# A helical minibinder for a cyclodeaminase/cyclohydrolase family protein

The target is a cyclodeaminase/cyclohydrolase family protein from Bacilli.

Target sequence: MHAESARLQESLLAAIDKDTEAFNLVSAVFDMPKETEEDKAARREAMQNALKEATKSPYGMMEDILAALQTTQKAVGKSNTNAASDLGVAALNLKAGLQGAWLNVLINLSGVKDEAFVADYRSKGEELLQKGCSLADEIYQEILKVV

Starting binder sequence: DRRLAKLSFFFLQFAALSQKRQSALQKYIEKFEEDDDDDDDDDDEDLKKELRAANAEIGGLAERAEALLEQ

Predicted structure:
């Protein structure tokens, strides 16, 4: 339990760093030269690459949230009922975070022109979303039975 | 268990702050795709200020998460 939550903490902190880094790539495109047609083409390519990285960050957060839900689920099976409400709150927070991260994935994908990239991340993200939402709902219903 | 509840809250806050930052940036992505080269320098500086503020909020979240979980 303690080792798993320490790993999740490390994952959260790394995800924040990665998210900021991806965001800096997008911001940097706006400082690129735009005088010539070659400049404009380079800016368009850089924006596409930056949007792909900006997609990967919230997608990674969805992966981290699913892992946190799996850890929460294990705690339900082993926890004393004194802490049951904490686990129910965790499931609710993680579900909301998962859905929020999915919205961020979708927003970034809307600007990406690489159709294979879009299809790949839509497919993978929908799987994470369905798994995580189902697991969060299951945890919450189990907690309702014991409180 | 309490630690999991705290971590879950930080994940939610991160998603919310990331969404807030993405919403601010979306305005410039839409303008960029419309090939609007005549943007006012004031508009660019307003966006940069918004983006710096959003990054600072996310950095503050990281500091609070680290401090709280080190107890």
């Amino acid at each position: 339990m303690h080792a798993e939550s320490a790993r999740l903490q490390e994952s959260l902190l790394a995800a924040i760093d990665k998210d900021t880094e991806a965001f800096n790539l997008v911001s940097a495109v706006f400082d690129m030269p735009k005088e010539t047609e070659e400049d404009k083409a380079a800016r368009r390519e850089a924006m596409q690459n930056a949007l792909k990285e900006a997609t990967k960050s919230p997608y990674g957060m969805m992966e981290d949230i699913l892992a946190a839900l799996q850890t929460t689920q294990k705690a339900v099976g082993k926890s004393n009922t004194n802490a049951a409400s904490d686990l129910g709150v965790a499931a609710l927070n993680l579900k909301a975070g998962l859905q929020g991260a999915w919205l961020n994935v979708l927003i970034n994908l809307s600007g990406v022109k690489d159709e294979a990239f879009v299809a790949d991340y839509r497919s993978k993200g929908e799987e994470l979303l369905q798994k995580g939402c189902s697991l969060a709902d299951e945890i919450y219903q189990e907690i309702l039975k014991v409180v | 268990d309490r630690r999991l509840a705290k971590l879950s809250f930080f994940f939610l806050q991160f998603a919310a702050l990331s969404q807030k930052r993405q919403s601010a940036l979306q305005k410039y992505i839409e303008k960029f795709e419309e090939d609007d080269d005549d943007d006012d320098d004031d508009d660019d500086e307003d966006l940069k200020k918004e983006l710096r503020a959003a990054n600072a909020e996310i950095g503050g979240l990281a500091e609070r998460a680290e401090a709280l979980l080190e107890q």

All structures and binding effects described here were inferred by computation, not observed in experiments.

## The binding face of helix 1

The first mutant carried Q26V, in helix 1 of the binder, where glutamine had packed against target I107. This mutation was expected to help binding, and the mutant became the parent, the best design so far and the basis for further changes. Valine only grazed I107, but binder A15 gained contacts with target G100 and N104, and binder K48 reached target F30, while some packing was lost elsewhere. The shorter side chain may have let the helix settle differently.

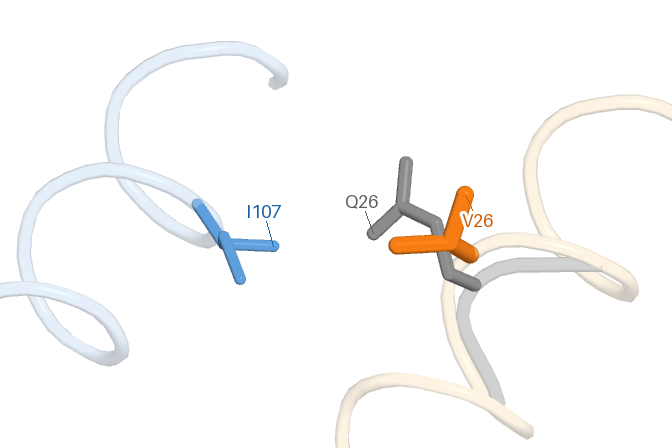
Q26V beside target I107, with the old side chain in gray, the new one in orange and target residues in blue. Each close-up shows one of several predicted models, with close polar atoms joined by dashes; the description keeps to bonds found in a majority of the models.

S8A altered a helix 1 serine that packed against target A90 and L94 and formed a hydrogen bond with target N93. The change was expected to hurt, and the parent was retained. Alanine kept the packing but had no hydroxyl to offer N93, which probably accounted for the cost in this parent.

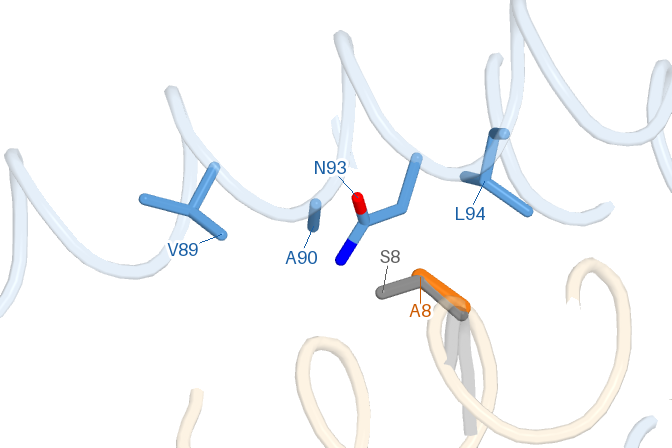
S8A with target V89, A90, N93 and L94.

The next mutant was R3K/A5P/L51V. Binder R3 had packed on target S5 and hydrogen-bonded to target Q9, binder A5 had brushed target D86, A90 and N93, and binder L51, in helix 2, had rested on target F23 and F30. Together the mutations were expected to hurt and were set aside. Lysine lost the hydrogen bond, proline packed on D86, and valine kept F23 but no longer reached F30. Proline can also distort a helix, so any of the three could have been responsible.

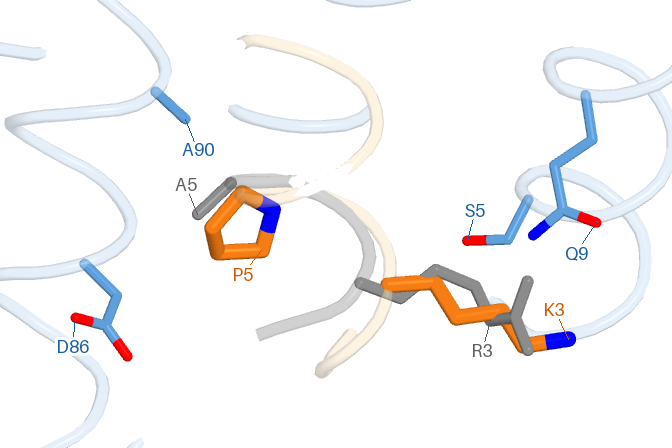
A5P and R3K with target S5, Q9, D86 and A90.

L12I replaced the binder leucine that lay against target N93 and A96 with its isomer. Modest as it looked, the swap was expected to hurt badly. Isoleucine touched the same two residues, although binder A15 and I58 lost their contacts with target G97 and T20. Isoleucine branches right beside the backbone, which may have been awkward where the helix ran close to the target.

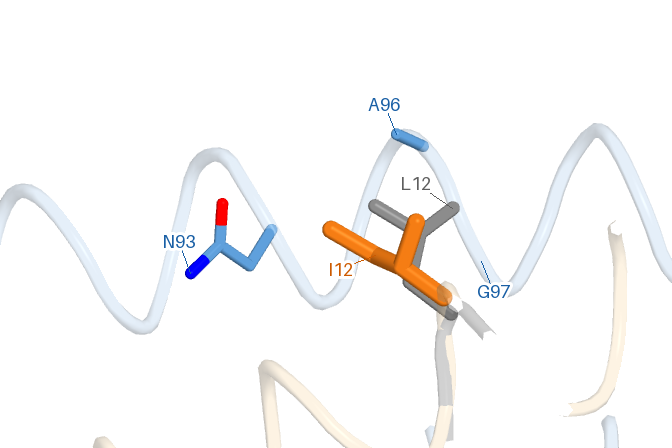
L12I with target N93, A96 and G97.

L12N put a polar amide at the same position, again in place of the leucine touching target N93 and A96. This too was expected to hurt severely, and leucine stayed. Asparagine reached N93 without forming a hydrogen bond and lost A96. Both replacements are poorer helix formers than leucine, suggesting that the position needed to support the helix as well as cover the target.

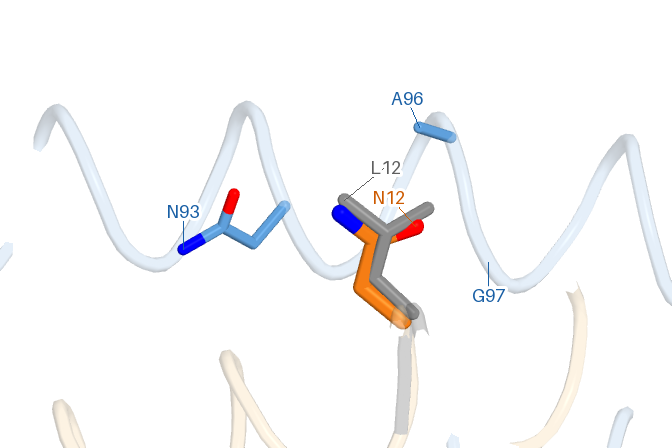
L12N with target N93, A96 and G97.

F14Y added a hydroxyl to the binder ring that packed against target A15, I16, D19 and M61. The mutation was expected to hurt greatly and was dropped. Tyrosine formed hydrogen bonds with target D19 and S57, but it lost A15, and neighboring binder F10 lost its packing on target L12. The longer, more polar side chain may have fitted poorly in this largely nonpolar site, at a cost the new bonds could not repay.

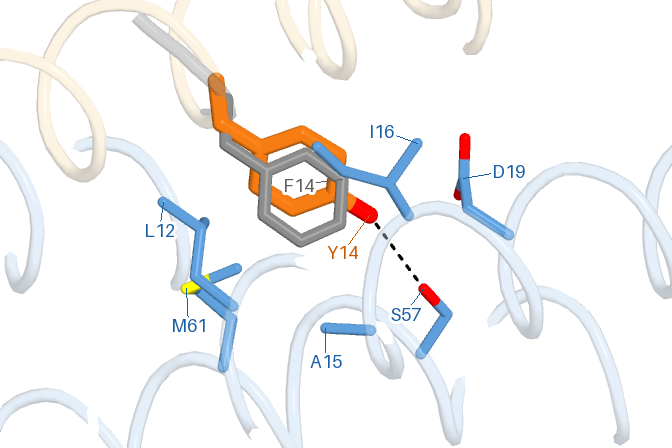
F14Y with target L12, A15, I16, D19, S57 and M61.

## The two helices around target D19 and T20

In helix 2 of the binder, N55R replaced an asparagine that packed on target T20 and F23 and hydrogen-bonded to the T20 backbone. It was expected to hurt substantially. The mutant could not be placed reliably on the target, so its contacts were unknown. Plausibly, a long, charged arginine could not reproduce the close approach of a short amide.

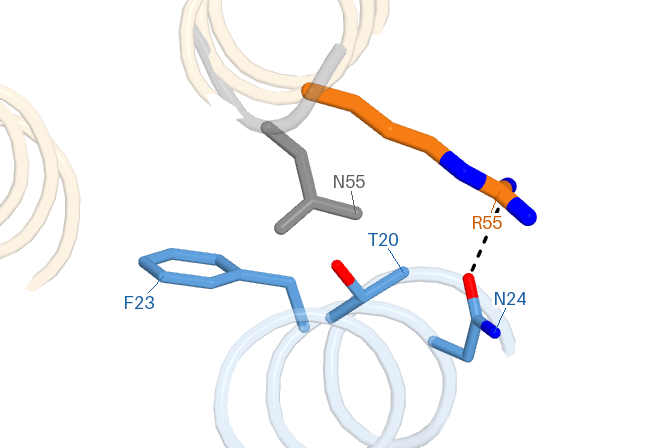
N55R with target T20, F23 and N24.

S8G/L12A/F14L shrank three helix 1 side chains at once. The serine had contacted target A90, N93 and L94, the leucine target N93 and A96, and the phenylalanine target A15, I16, D19 and M61. The combination was expected to hurt, and the parent stood. Glycine and alanine made only glancing contacts, whereas leucine at position 14 held on to A15, I16 and M61. Thinner packing at positions 8 and 12 was a likely cause, though the effects could not be separated. The setback was milder than with L12I or L12N, consistent with alanine being small and comfortable in a helix.

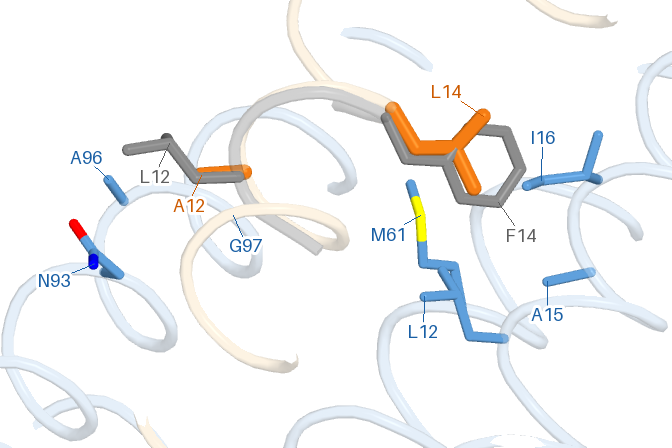
F14L and L12A with target L12, A15, I16, M61, N93, A96 and G97.

R52W changed a helix 2 arginine that had no persistent contact with the target in this parent. It was expected to hurt and was not kept. Tryptophan found no lasting partner either, while binder S18, F32 and N55 each lost a contact and binder L25 and V26 each gained one. Nothing at position 52 itself explained the result.

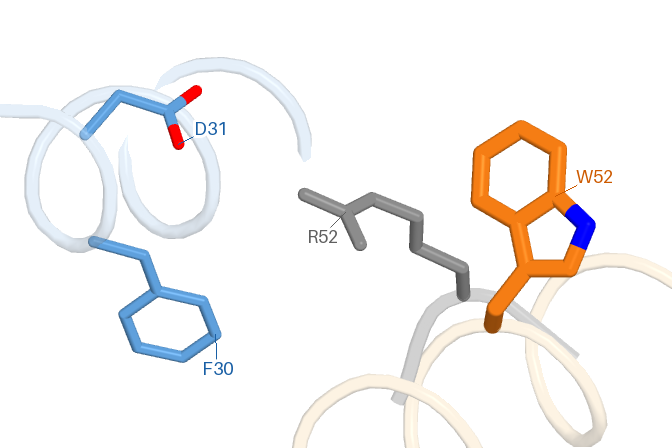
R52W with target F30 and D31.

The mutant S18E/R21I/A62S involved both helices. Binder S18 had hydrogen-bonded to target N104, binder R21 had formed a salt bridge with target D19 and packed on target F23, and binder A62 had touched target I16. This set was expected to hurt heavily, leaving the parent unchanged. Glutamate gained a hydrogen bond to target S57 but brought its negative charge close to D19. Isoleucine scarcely reached D19, and serine kept the I16 contact. Removing the positive partner of D19 while adding a like charge nearby was the probable problem, although no mutation was tested alone.

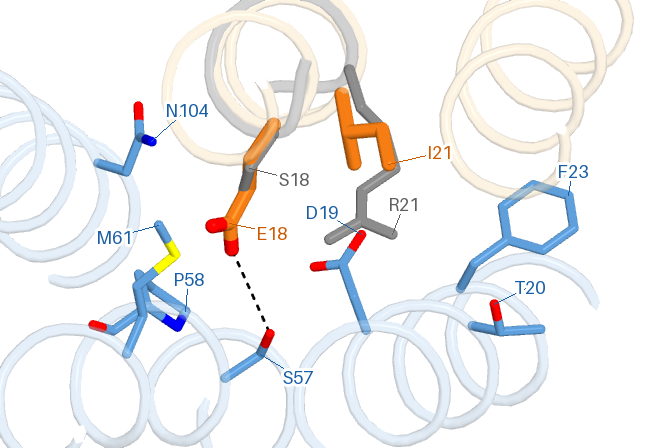
S18E and R21I with target D19, T20, F23, S57, P58, M61 and N104.

## Polar and nonpolar positions along helix 1

Q22D substituted a shorter, acidic side chain for a binder glutamine that packed on target I107 and hydrogen-bonded to target N108. The mutation was expected to help, and Q26V/Q22D became the parent. Aspartate preserved both interactions. Nearby, binder L25 gained packing on target V26 and L51, and binder V26 settled against I107, although binder A15 and S18 each lost a contact. As at position 26, shortening a glutamine may have allowed this stretch of helix to sit closer.

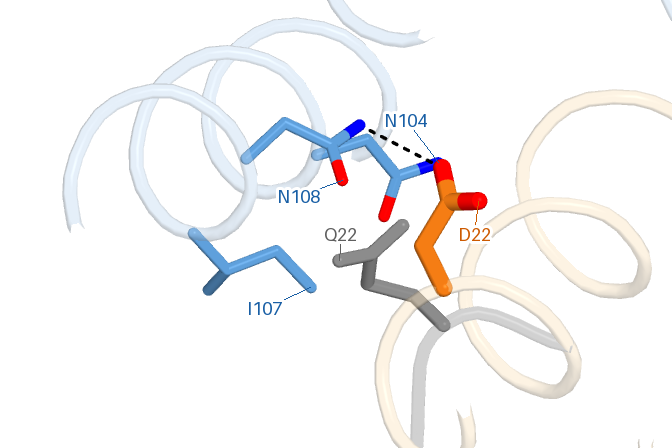
Q22D with target N104, I107 and N108.

S8A/F14L/K31I came next. Binder S8 still contacted target A90, N93 and L94, binder F14 lay on target A15, I16, D19 and M61, and binder K31 had no consistent target partner. The trio was expected to help, and all three mutations entered the parent. Alanine gave up the N93 hydrogen bond, leucine kept A15, I16 and M61 while leaving D19, and isoleucine made no steady contact. With no contacts gained, the benefit had no obvious explanation and could not be credited to one mutation. S8A had been unfavorable alone in an earlier parent, so either its companions outweighed it or its effect depended on context.

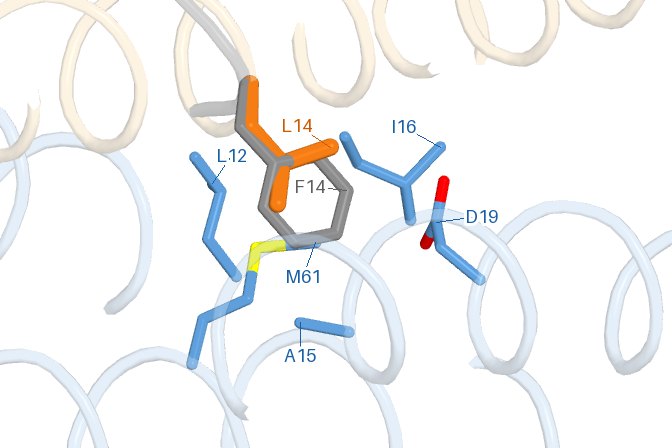
F14L with target L12, A15, I16, D19 and M61.

## The region near target F30 and the interface edges

K48R exchanged one positive side chain for another in helix 2, where the binder lysine packed on target F30. Though conservative, it was expected to hurt sharply, and lysine remained. Arginine kept F30 and added a salt bridge to target D31. However, binder I29 lost target M47, binder R52 lost the F30 contact it made in this parent, and binder N55 lost its hydrogen bond to the target T20 backbone. The bulkier side chain may have won its ion pair by displacing its neighbors.

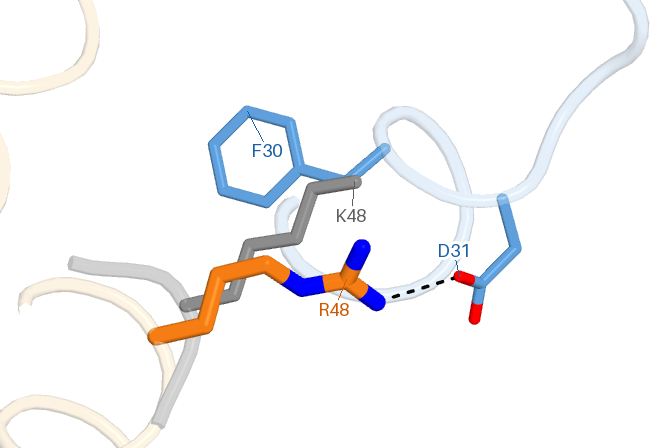
K48R with target F30 and D31.

F10M/Y28M/L69Y altered widely separated binder sites. F10 had packed on target L12, Y28 on target F30 and M47, and L69 on target Q9. The mutant was expected to hurt binding greatly and was discarded. Methionine at position 10 kept its contact, methionine at 28 lost M47, and tyrosine added target A6. Binder R3 also lost its hydrogen bond to Q9, and binder D22 came near the like charge of target D19. Trading two rigid rings for flexible chains may have loosened the fit, but the tyrosine could also have been responsible.

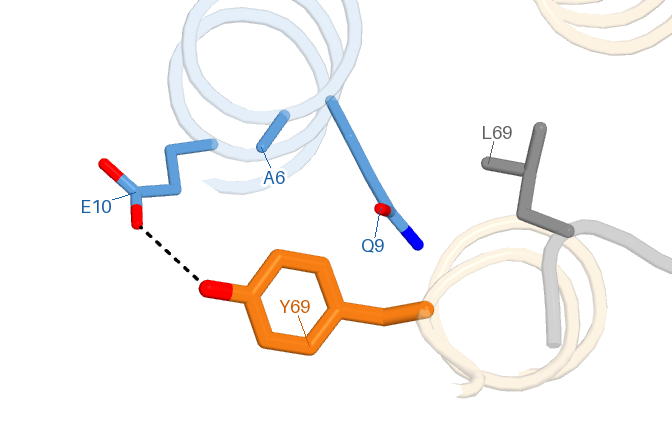
L69Y with target A6, Q9 and E10, the old binder overlaid on the new pose.

L25I changed the branching of a helix 1 leucine that rested on target V26. A large loss was predicted: the swap was expected to hurt, and the parent was kept. Isoleucine still touched V26, and binder R21 and D22 gained contacts, but binder I29, F32 and R52 lost target M47, V29 and F30, respectively. As at position 12, branching next to the backbone may have disturbed how the helix lay.

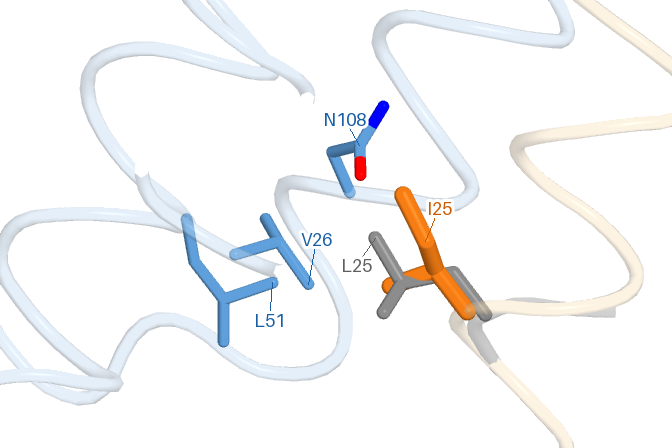
L25I with target V26, L51 and N108.

In R2K/I29V/L68F, the binder residues replaced were an arginine paired with target D86, an isoleucine packed on target M47 and L51, and a helix 2 leucine with no regular target contact. The mutations were expected to make little difference, so the parent stayed. Lysine barely reached D86, valine kept only L51, and phenylalanine found no steady partner, while binder R21 gained a hydrogen bond to the target D19 backbone. The lost contacts may have been dispensable, or gains and losses may have canceled.

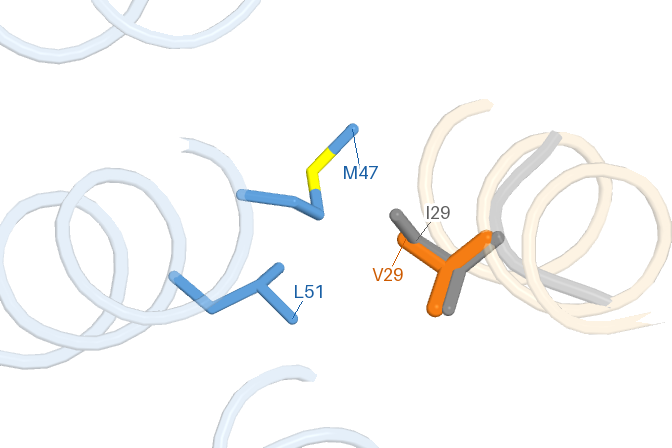
I29V with target M47 and L51.

## The resulting interface

The best design was S8A/F14L/Q22D/Q26V/K31I. It was predicted to bind far better than the starting design, with a confidently modelled interface.

Final binder sequence: DRRLAKLAFFFLQLAALSQKRDSALVKYIEIFEEDDDDDDDDDDEDLKKELRAANAEIGGLAERAEALLEQ

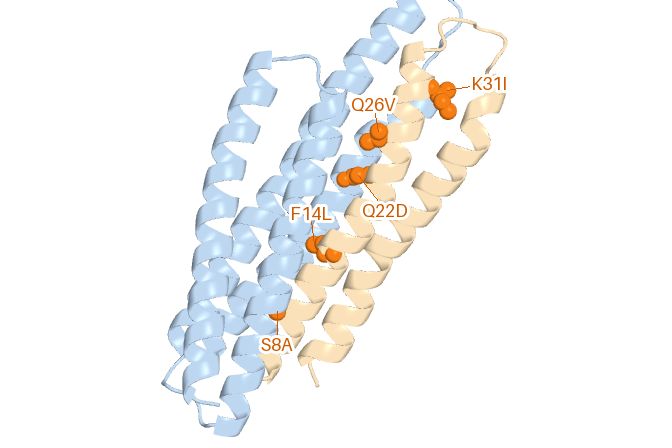
The whole final complex, with the target in pale blue, the binder in pale orange and side chains that differ from the start as orange spheres.

## What the target wants from a binder

The predictions favored a long helix with a mostly nonpolar binding face. Binder F10, F11 and L14 covered the patch formed by target L12, A15, I16, M61, I65 and L94, while binder Y28, I29 and F32 packed around target M47. Leucine was preferred at binder positions 12 and 25, and the shorter aspartate and valine were preferred to glutamine at 22 and 26, beside target I107. Alanine at 8, leucine at 14 and isoleucine at 31 were favored only as a group.

The favored design also retained specific polar partners: binder R21 for target D19, binder D22 for target N108, and binder N55 for the target T20 backbone. Lysine suited binder position 48, against target F30.

The predictions argued against isoleucine at binder positions 12 and 25, asparagine at 12, tyrosine at 14, arginine at 48 and 55, and tryptophan at 52. Less directly, they discouraged leaving target D19 with an acidic neighbor and no positive partner. A new hydrogen bond or salt bridge was not enough when the surrounding packing suffered.